The starting design was a 121-residue nanobody modelled against a bacterial 5-hydroxyisourate hydrolase.

Target: MATLTSHTLNGTDGTHAGEIPVTLTNLTTSTVTFTAQMDEGGRLSENIDAKDIDPDAMYELVFDTAGYWAARNMPAAVTQIALRFAMTDPEGAYHMPVILNPNSYSMWTSR

Starting binder: QVQLVESGGGLVQAGGSLRLSCAASGYTDSITYVGWFRQAPGKEREGVAAMMVEDGSTLYADSVKGRFTISRDKGKNTVYLQMDSLKPEDTATYYCAAVDLSDWEESEFHWGQGTQVTVSS

Co-folded model of the target and the binder:
Amino acid sequence: MATLTSHTLNGTDGTHAGEIPVTLTNLTTSTVTFTAQMDEGGRLSENIDAKDIDPDAMYELVFDTAGYWAARNMPAAVTQIALRFAMTDPEGAYHMPVILNPNSYSMWTSR
Amino acid sequence: QVQLVESGGGLVQAGGSLRLSCAASGYTDSITYVGWFRQAPGKEREGVAAMMVEDGSTLYADSVKGRFTISRDKGKNTVYLQMDSLKPEDTATYYCAAVDLSDWEESEFHWGQGTQVTVSS
């Protein structure tokens, strides 16, 4: 079983960025692996059955951030963030945190 | 838990410069993102400059781009904000902030106490 985790934080004010819709897609097969929403604390934790992971596939995690900024009356040029990565270990742990700003974002993940 | 202490604030005339320092202590080997925020009286806190620790990439608010520079001395565990061409609008309390992005359960910004910058016309 693989675990995919994430944190979304607001870089403009230093708070958690909650309730952002997210979708993980297997781009190789064009199929959705899951849809979810970041919780109020900006956290996501999803378990994925190892049999549902293709270690050769390209996956894409999309954060739909437009609504988050619109609710705060903040014009934003970055309205969606898409991270593309492989899950070569079907039993692996994958952590995809993002710090959001209206016109930029920062992301780092550990190996 | 990390501890952050800012210094270097003060009173300066418009067009002048200041250099803020943020000394980090406490035992975390995993701070991944550092930055400077500011808050003027009656206004919301706003991010000013930030740096990803591993690769040194930086971000700046549009209002300070080209005037402010974030940097780090890893040997002294210190983050700096060089502020040039200061304007009265830059008057605020400046806060250093850090977060460990690898800790998905406990990640949050850790804050210093703040240092006052006052820019007179």

The binder's CDR3 loop lay across target strands bearing H7, L9, R43 and H95. CDR1 and CDR2 met target I99 and W108, while the framework rested on target G11 to G14. Numbering is sequential along each chain, not by an antibody scheme, and all swaps were in the binder. The structures were computed rather than measured, so every binding effect is a prediction.

## Mutant 1

The swaps were T to Y at position 32 and S to L at position 107. T32 had touched target W108, and S107 had hydrogen-bonded to target H7. Their predicted effect on binding was negative. L107 lay against target H7 and P97, while binder L101 lost target H95, P97 and I99, suggesting that added bulk displaced it.

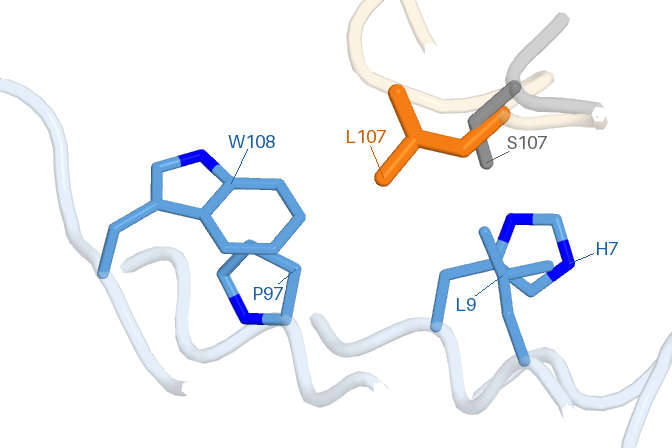
S to L at position 107 near target H7 and P97, with old side chains gray, new ones orange and target residues blue. Each close-up shows one of several predicted models, with close polar atoms joined by dashes; the description keeps to bonds found in a majority of the models.

## Mutant 2

Next came D to R at position 103 and E to L at position 108. D103 had grazed target H95, and E108 target L9 and H16. The computed result was a large loss relative to the running best, still the starting design. No reliable pose emerged, which such light contacts did not explain.

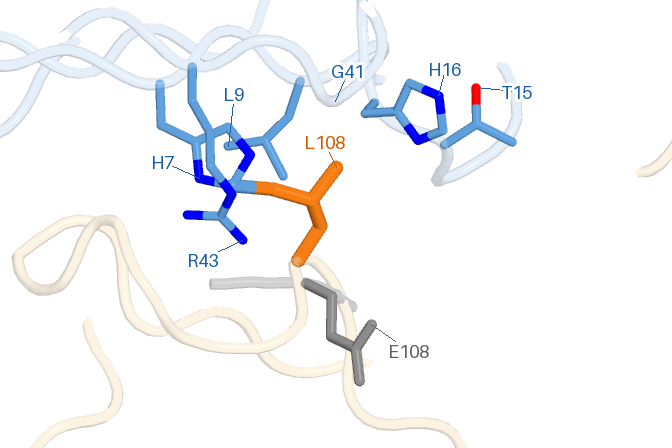
E to L at position 108 near target L9, H16 and R43.

## Mutant 3

This mutant paired M to Y at position 52, which touched target W108, with D to N at position 103, which brushed target H95. The target was predicted to be held more weakly. Y52 hydrogen-bonded to the backbone of target S106, but binder S102 lost target W108, perhaps because the rigid ring fitted less easily than methionine.

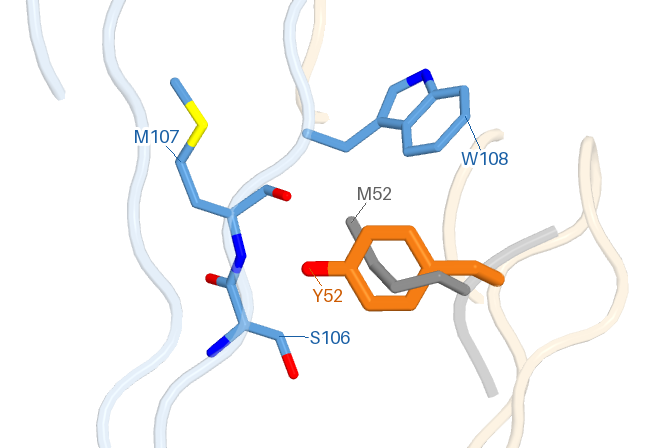
M to Y at position 52 near target S106 and W108.

## Mutant 4

T to I at position 32 accompanied F to N at position 109. T32 had met target W108, and F109 had covered target L9 and G14. Predicted affinity fell sharply. The complex could not be placed with confidence, possibly because a small amide could not replace the ring's nonpolar cover.

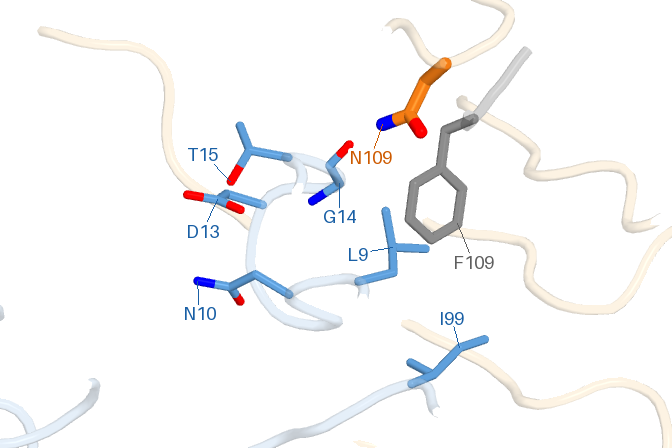
F to N at position 109 near target L9 and G14.

## Mutant 5

The swaps were Y to S at position 33 and L to I at position 101. Both old residues had touched target I99, and L101 also target P97 and H95. The complex was predicted to form far less readily. No dependable pose remained; losing the ring or shifting the branch point may have spoiled the fit around target I99.

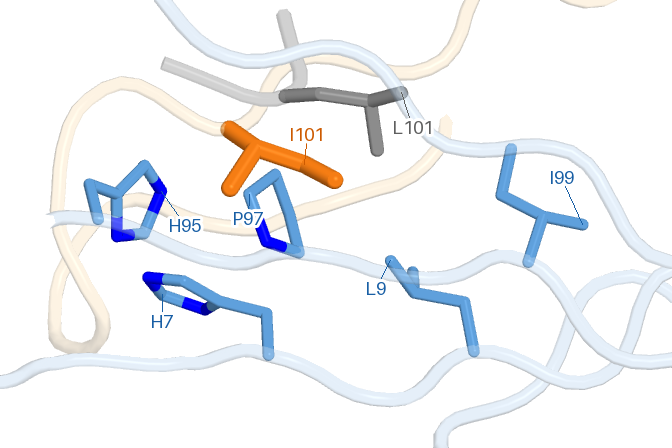
L to I at position 101, laid onto the earlier pose, near target P97 and I99.

## Mutant 6

S to D at position 102 came with W to Y at position 104. S102 had touched target W108, and W104 target T5, R43, S45 and H95. With both installed, the binder was predicted to be superior and became the running best. D102 hydrogen-bonded to the backbone of target S110, while Y104 traded target S45 for S6 and L44. Either the carboxylate's new bond or the smaller ring's fit may have helped.

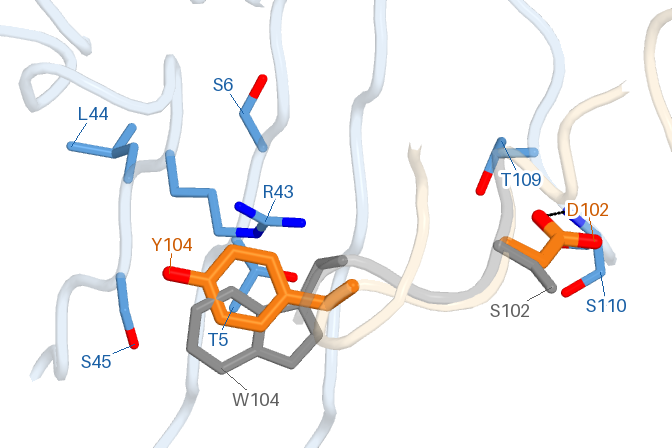
W to Y at position 104 and S to D at position 102 near target T5, R43 and S110.

## Mutant 7

This mutant combined M to L at position 52 and L to D at position 101. M52 had spanned target S106 to W108, and L101 had covered target P97 and I99. The computed effect was strongly negative. L52 kept only target W108, and D101 hydrogen-bonded to target H95 but left the nonpolar patch, probably a poor place for a charge.

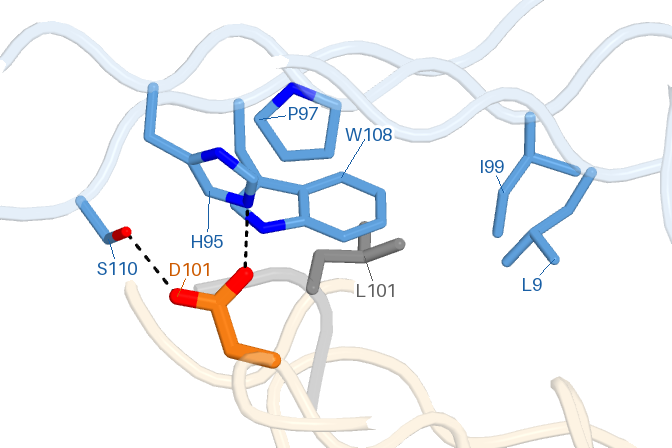
L to D at position 101 near target H95, P97 and I99.

## Mutant 8

Y to F at position 33 joined Y to I at position 104. Y33 had touched target I99 and S106, and Y104 the strands around target T5 and R43. Predicted binding fell far below the running best. F33 lost target S106, and I104 lost packing against target S6, R43 and L44, suggesting that the hydroxyl at 33, the ring at 104, or both mattered.

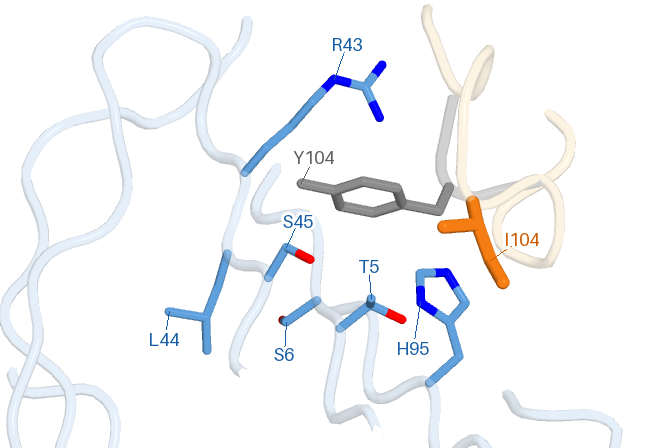
Y to I at position 104 near target T5, R43 and L44.

## Mutant 9

The swaps were V to T at position 53 and D to S at position 55, neither in steady contact with the target. The modelled grip was about equally tight, and the running best stood. The new residues also stayed clear, which probably explained the indifference.

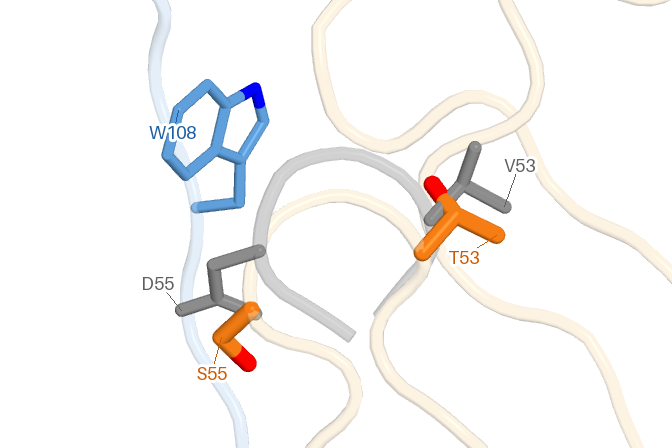
D to S at position 55 and V to T at position 53, with target W108.

## Mutant 10

Y to S at position 33 was paired with S to A at position 107. Y33 had touched target I99 and S106, and S107 had hydrogen-bonded to target H7. Computed affinity dropped steeply. No trustworthy pose emerged, as with the earlier S33 mutant, hinting that the ring mattered, although alanine also removed a bonding hydroxyl.

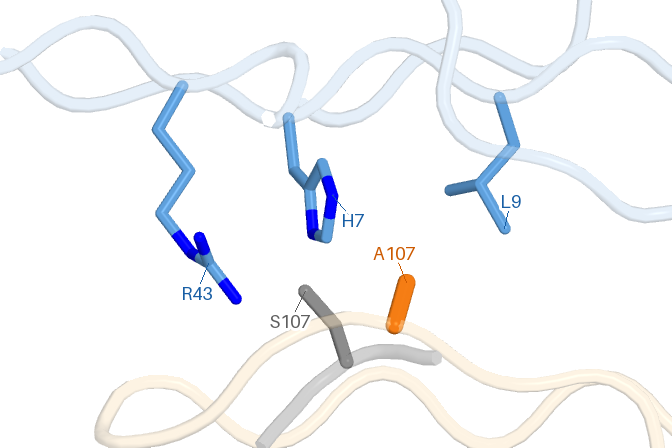
S to A at position 107 near target H7, L9 and R43.

## Mutant 11

Next were D to R at position 102, which bonded to target S110, and Y to F at position 104, which lay against target T5 and R43. The complex was predicted to form less readily. F104 kept tyrosine's contacts, whereas R102 touched target W108 and S110 without the hydrogen bond, making the charge reversal the likelier cause.

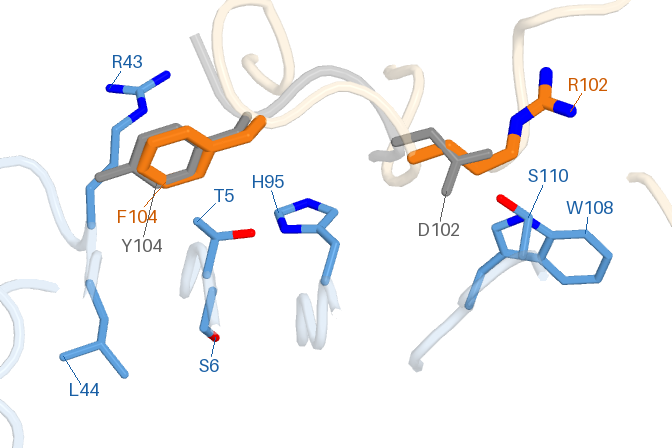
Y to F at position 104 and D to R at position 102 near target R43, W108 and S110.

## Mutant 12

L to M at position 101 came with S to N at position 107. L101 had covered target P97 and I99, and S107 had bonded to target H7. The pair gave a superior binder in the prediction and was carried forward. M101 additionally reached target V98 and M107, while N107 bridged target H7 and H95. Methionine's flexible reach and the amide's hydrogen bonding may both have contributed.

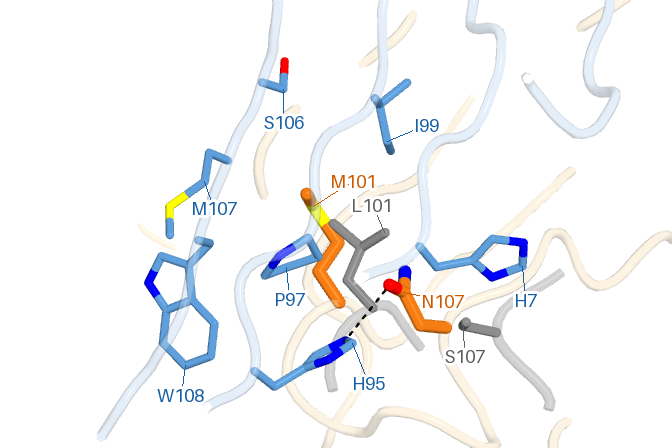
L to M at position 101 and S to N at position 107 near target H7, H95 and I99.

## Mutant 13

The swaps were D to N at position 102 and F to S at position 109. D102 had bonded to target T109 and S110, and F109 had covered target L9 and G14. The predicted effect was severely negative. No credible pose was found, echoing the earlier loss of this ring, though neutralizing D102 may also have hurt.

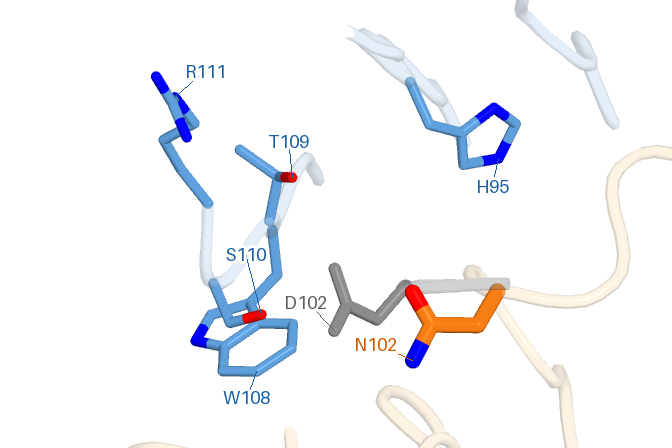
D to N at position 102, laid onto the earlier pose, near target T109 and S110.

## Mutant 14

M to L at position 101 accompanied Y to F at position 104. M101 had covered target P97 to I99 and M107, and Y104 target T5, S6, R43 and H95. The computed result was a large loss against the running best. F104 kept those contacts, but L101 missed target V98 and M107, and binder E108 lost a salt bridge to target R43. Leucine's shorter reach was a plausible cause.

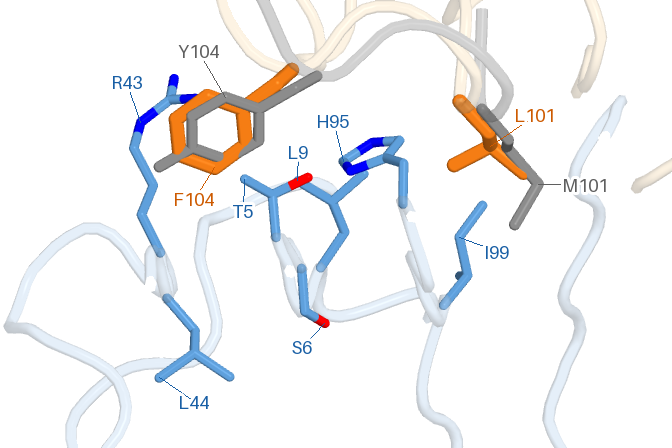
Y to F at position 104 and M to L at position 101 near target R43, H95 and I99.

## Mutant 15

This mutant carried D to E at position 102, which bonded to target T109 and S110, and N to H at position 107, which bridged target H7 and H95. The target was expected to be held far more weakly. E102 lost target T109 and the S110 backbone, and binder H107 lost target H95, suggesting that these polar sites demanded precise geometry.

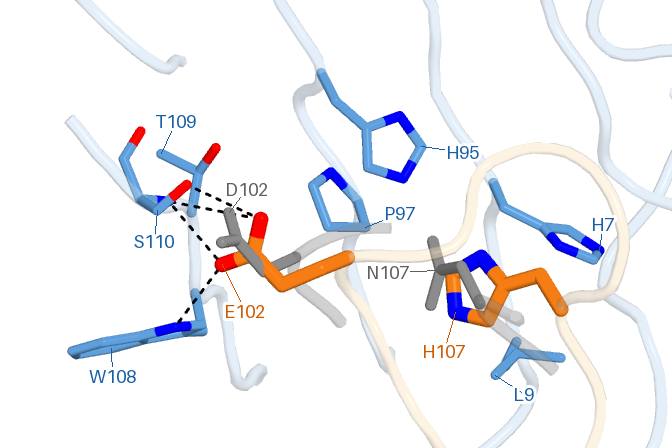
N to H at position 107 and D to E at position 102 near target H7, H95 and S110.

## Mutant 16

M to L at position 101, on the patch around target I99, was paired with E to Q at position 105, which grazed target R43. Predicted affinity fell greatly. L101 again missed target V98 and M107, strengthening the case for methionine, although Q105 also removed a charge near the arginine.

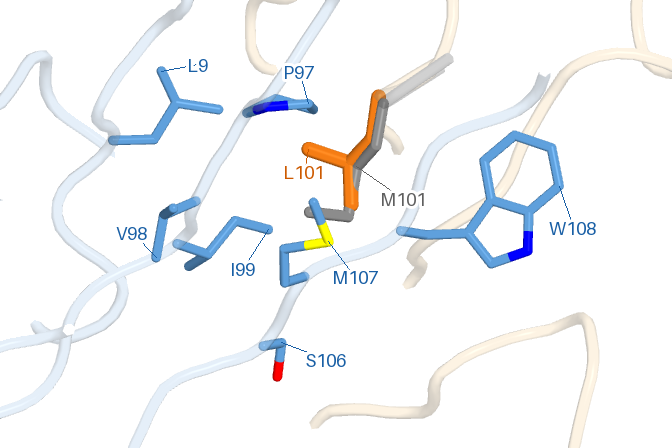
M to L at position 101 near target V98, I99 and M107.

## Mutant 17

The swaps were T to S at position 32, which touched target W108, and F to Y at position 109, which covered target L9 and G14. The complex was predicted to form more readily, and both were kept. These contacts persisted, and Y109 added a hydrogen bond to the backbone of target N10, the likeliest source of the gain.

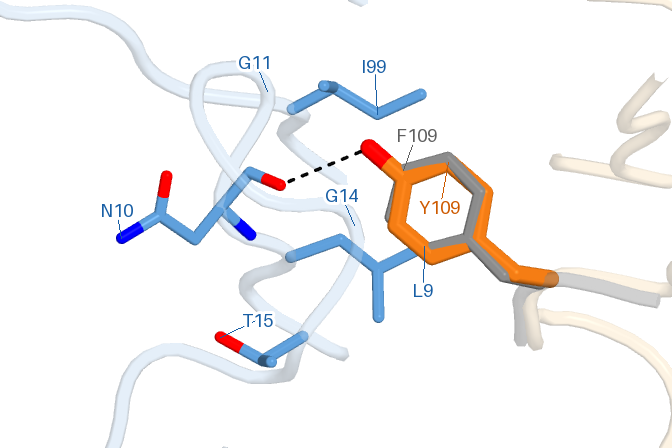
F to Y at position 109 near target L9, N10 and G14.

## What the target asked of a binder

Mutant 17 was the overall best, predicted to bind far better than the start. It carried S32, M101, D102, Y104, N107 and Y109.

Final binder: QVQLVESGGGLVQAGGSLRLSCAASGYTDSISYVGWFRQAPGKEREGVAAMMVEDGSTLYADSVKGRFTISRDKGKNTVYLQMDSLKPEDTATYYCAAVDMDDYEENEYHWGQGTQVTVSS

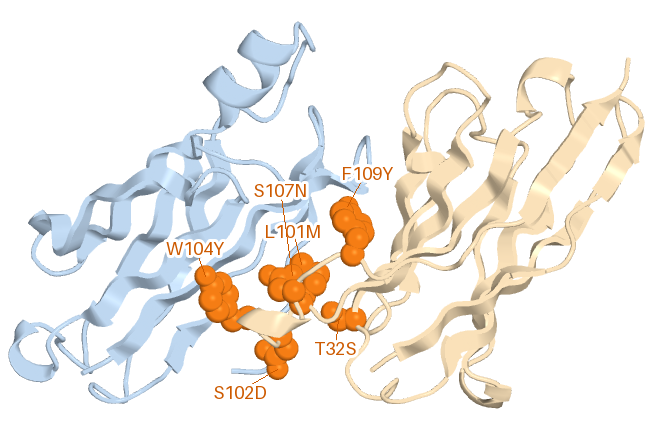
The whole final complex, target pale blue and binder pale orange, with changed side chains as orange spheres.

Because swaps came in pairs, individual preferences remained inferences. The predictions favored a CDR3 mixing nonpolar cover with short polar groups: flexible methionine at 101 over target P97 to I99, aspartate at 102 beside target T109 and S110, and asparagine at 107 between target H7 and H95. They favored tyrosine rings at 104 against target T5 and R43, at 109 over target L9 and G14, and at 33 against target I99. Small S32 and flexible M52 met target W108, and the unchanged framework held target T12 to G14.

The predictions disfavored mutants that removed those rings, put charge at 101, lengthened or neutralized D102, or placed leucine or histidine at 107.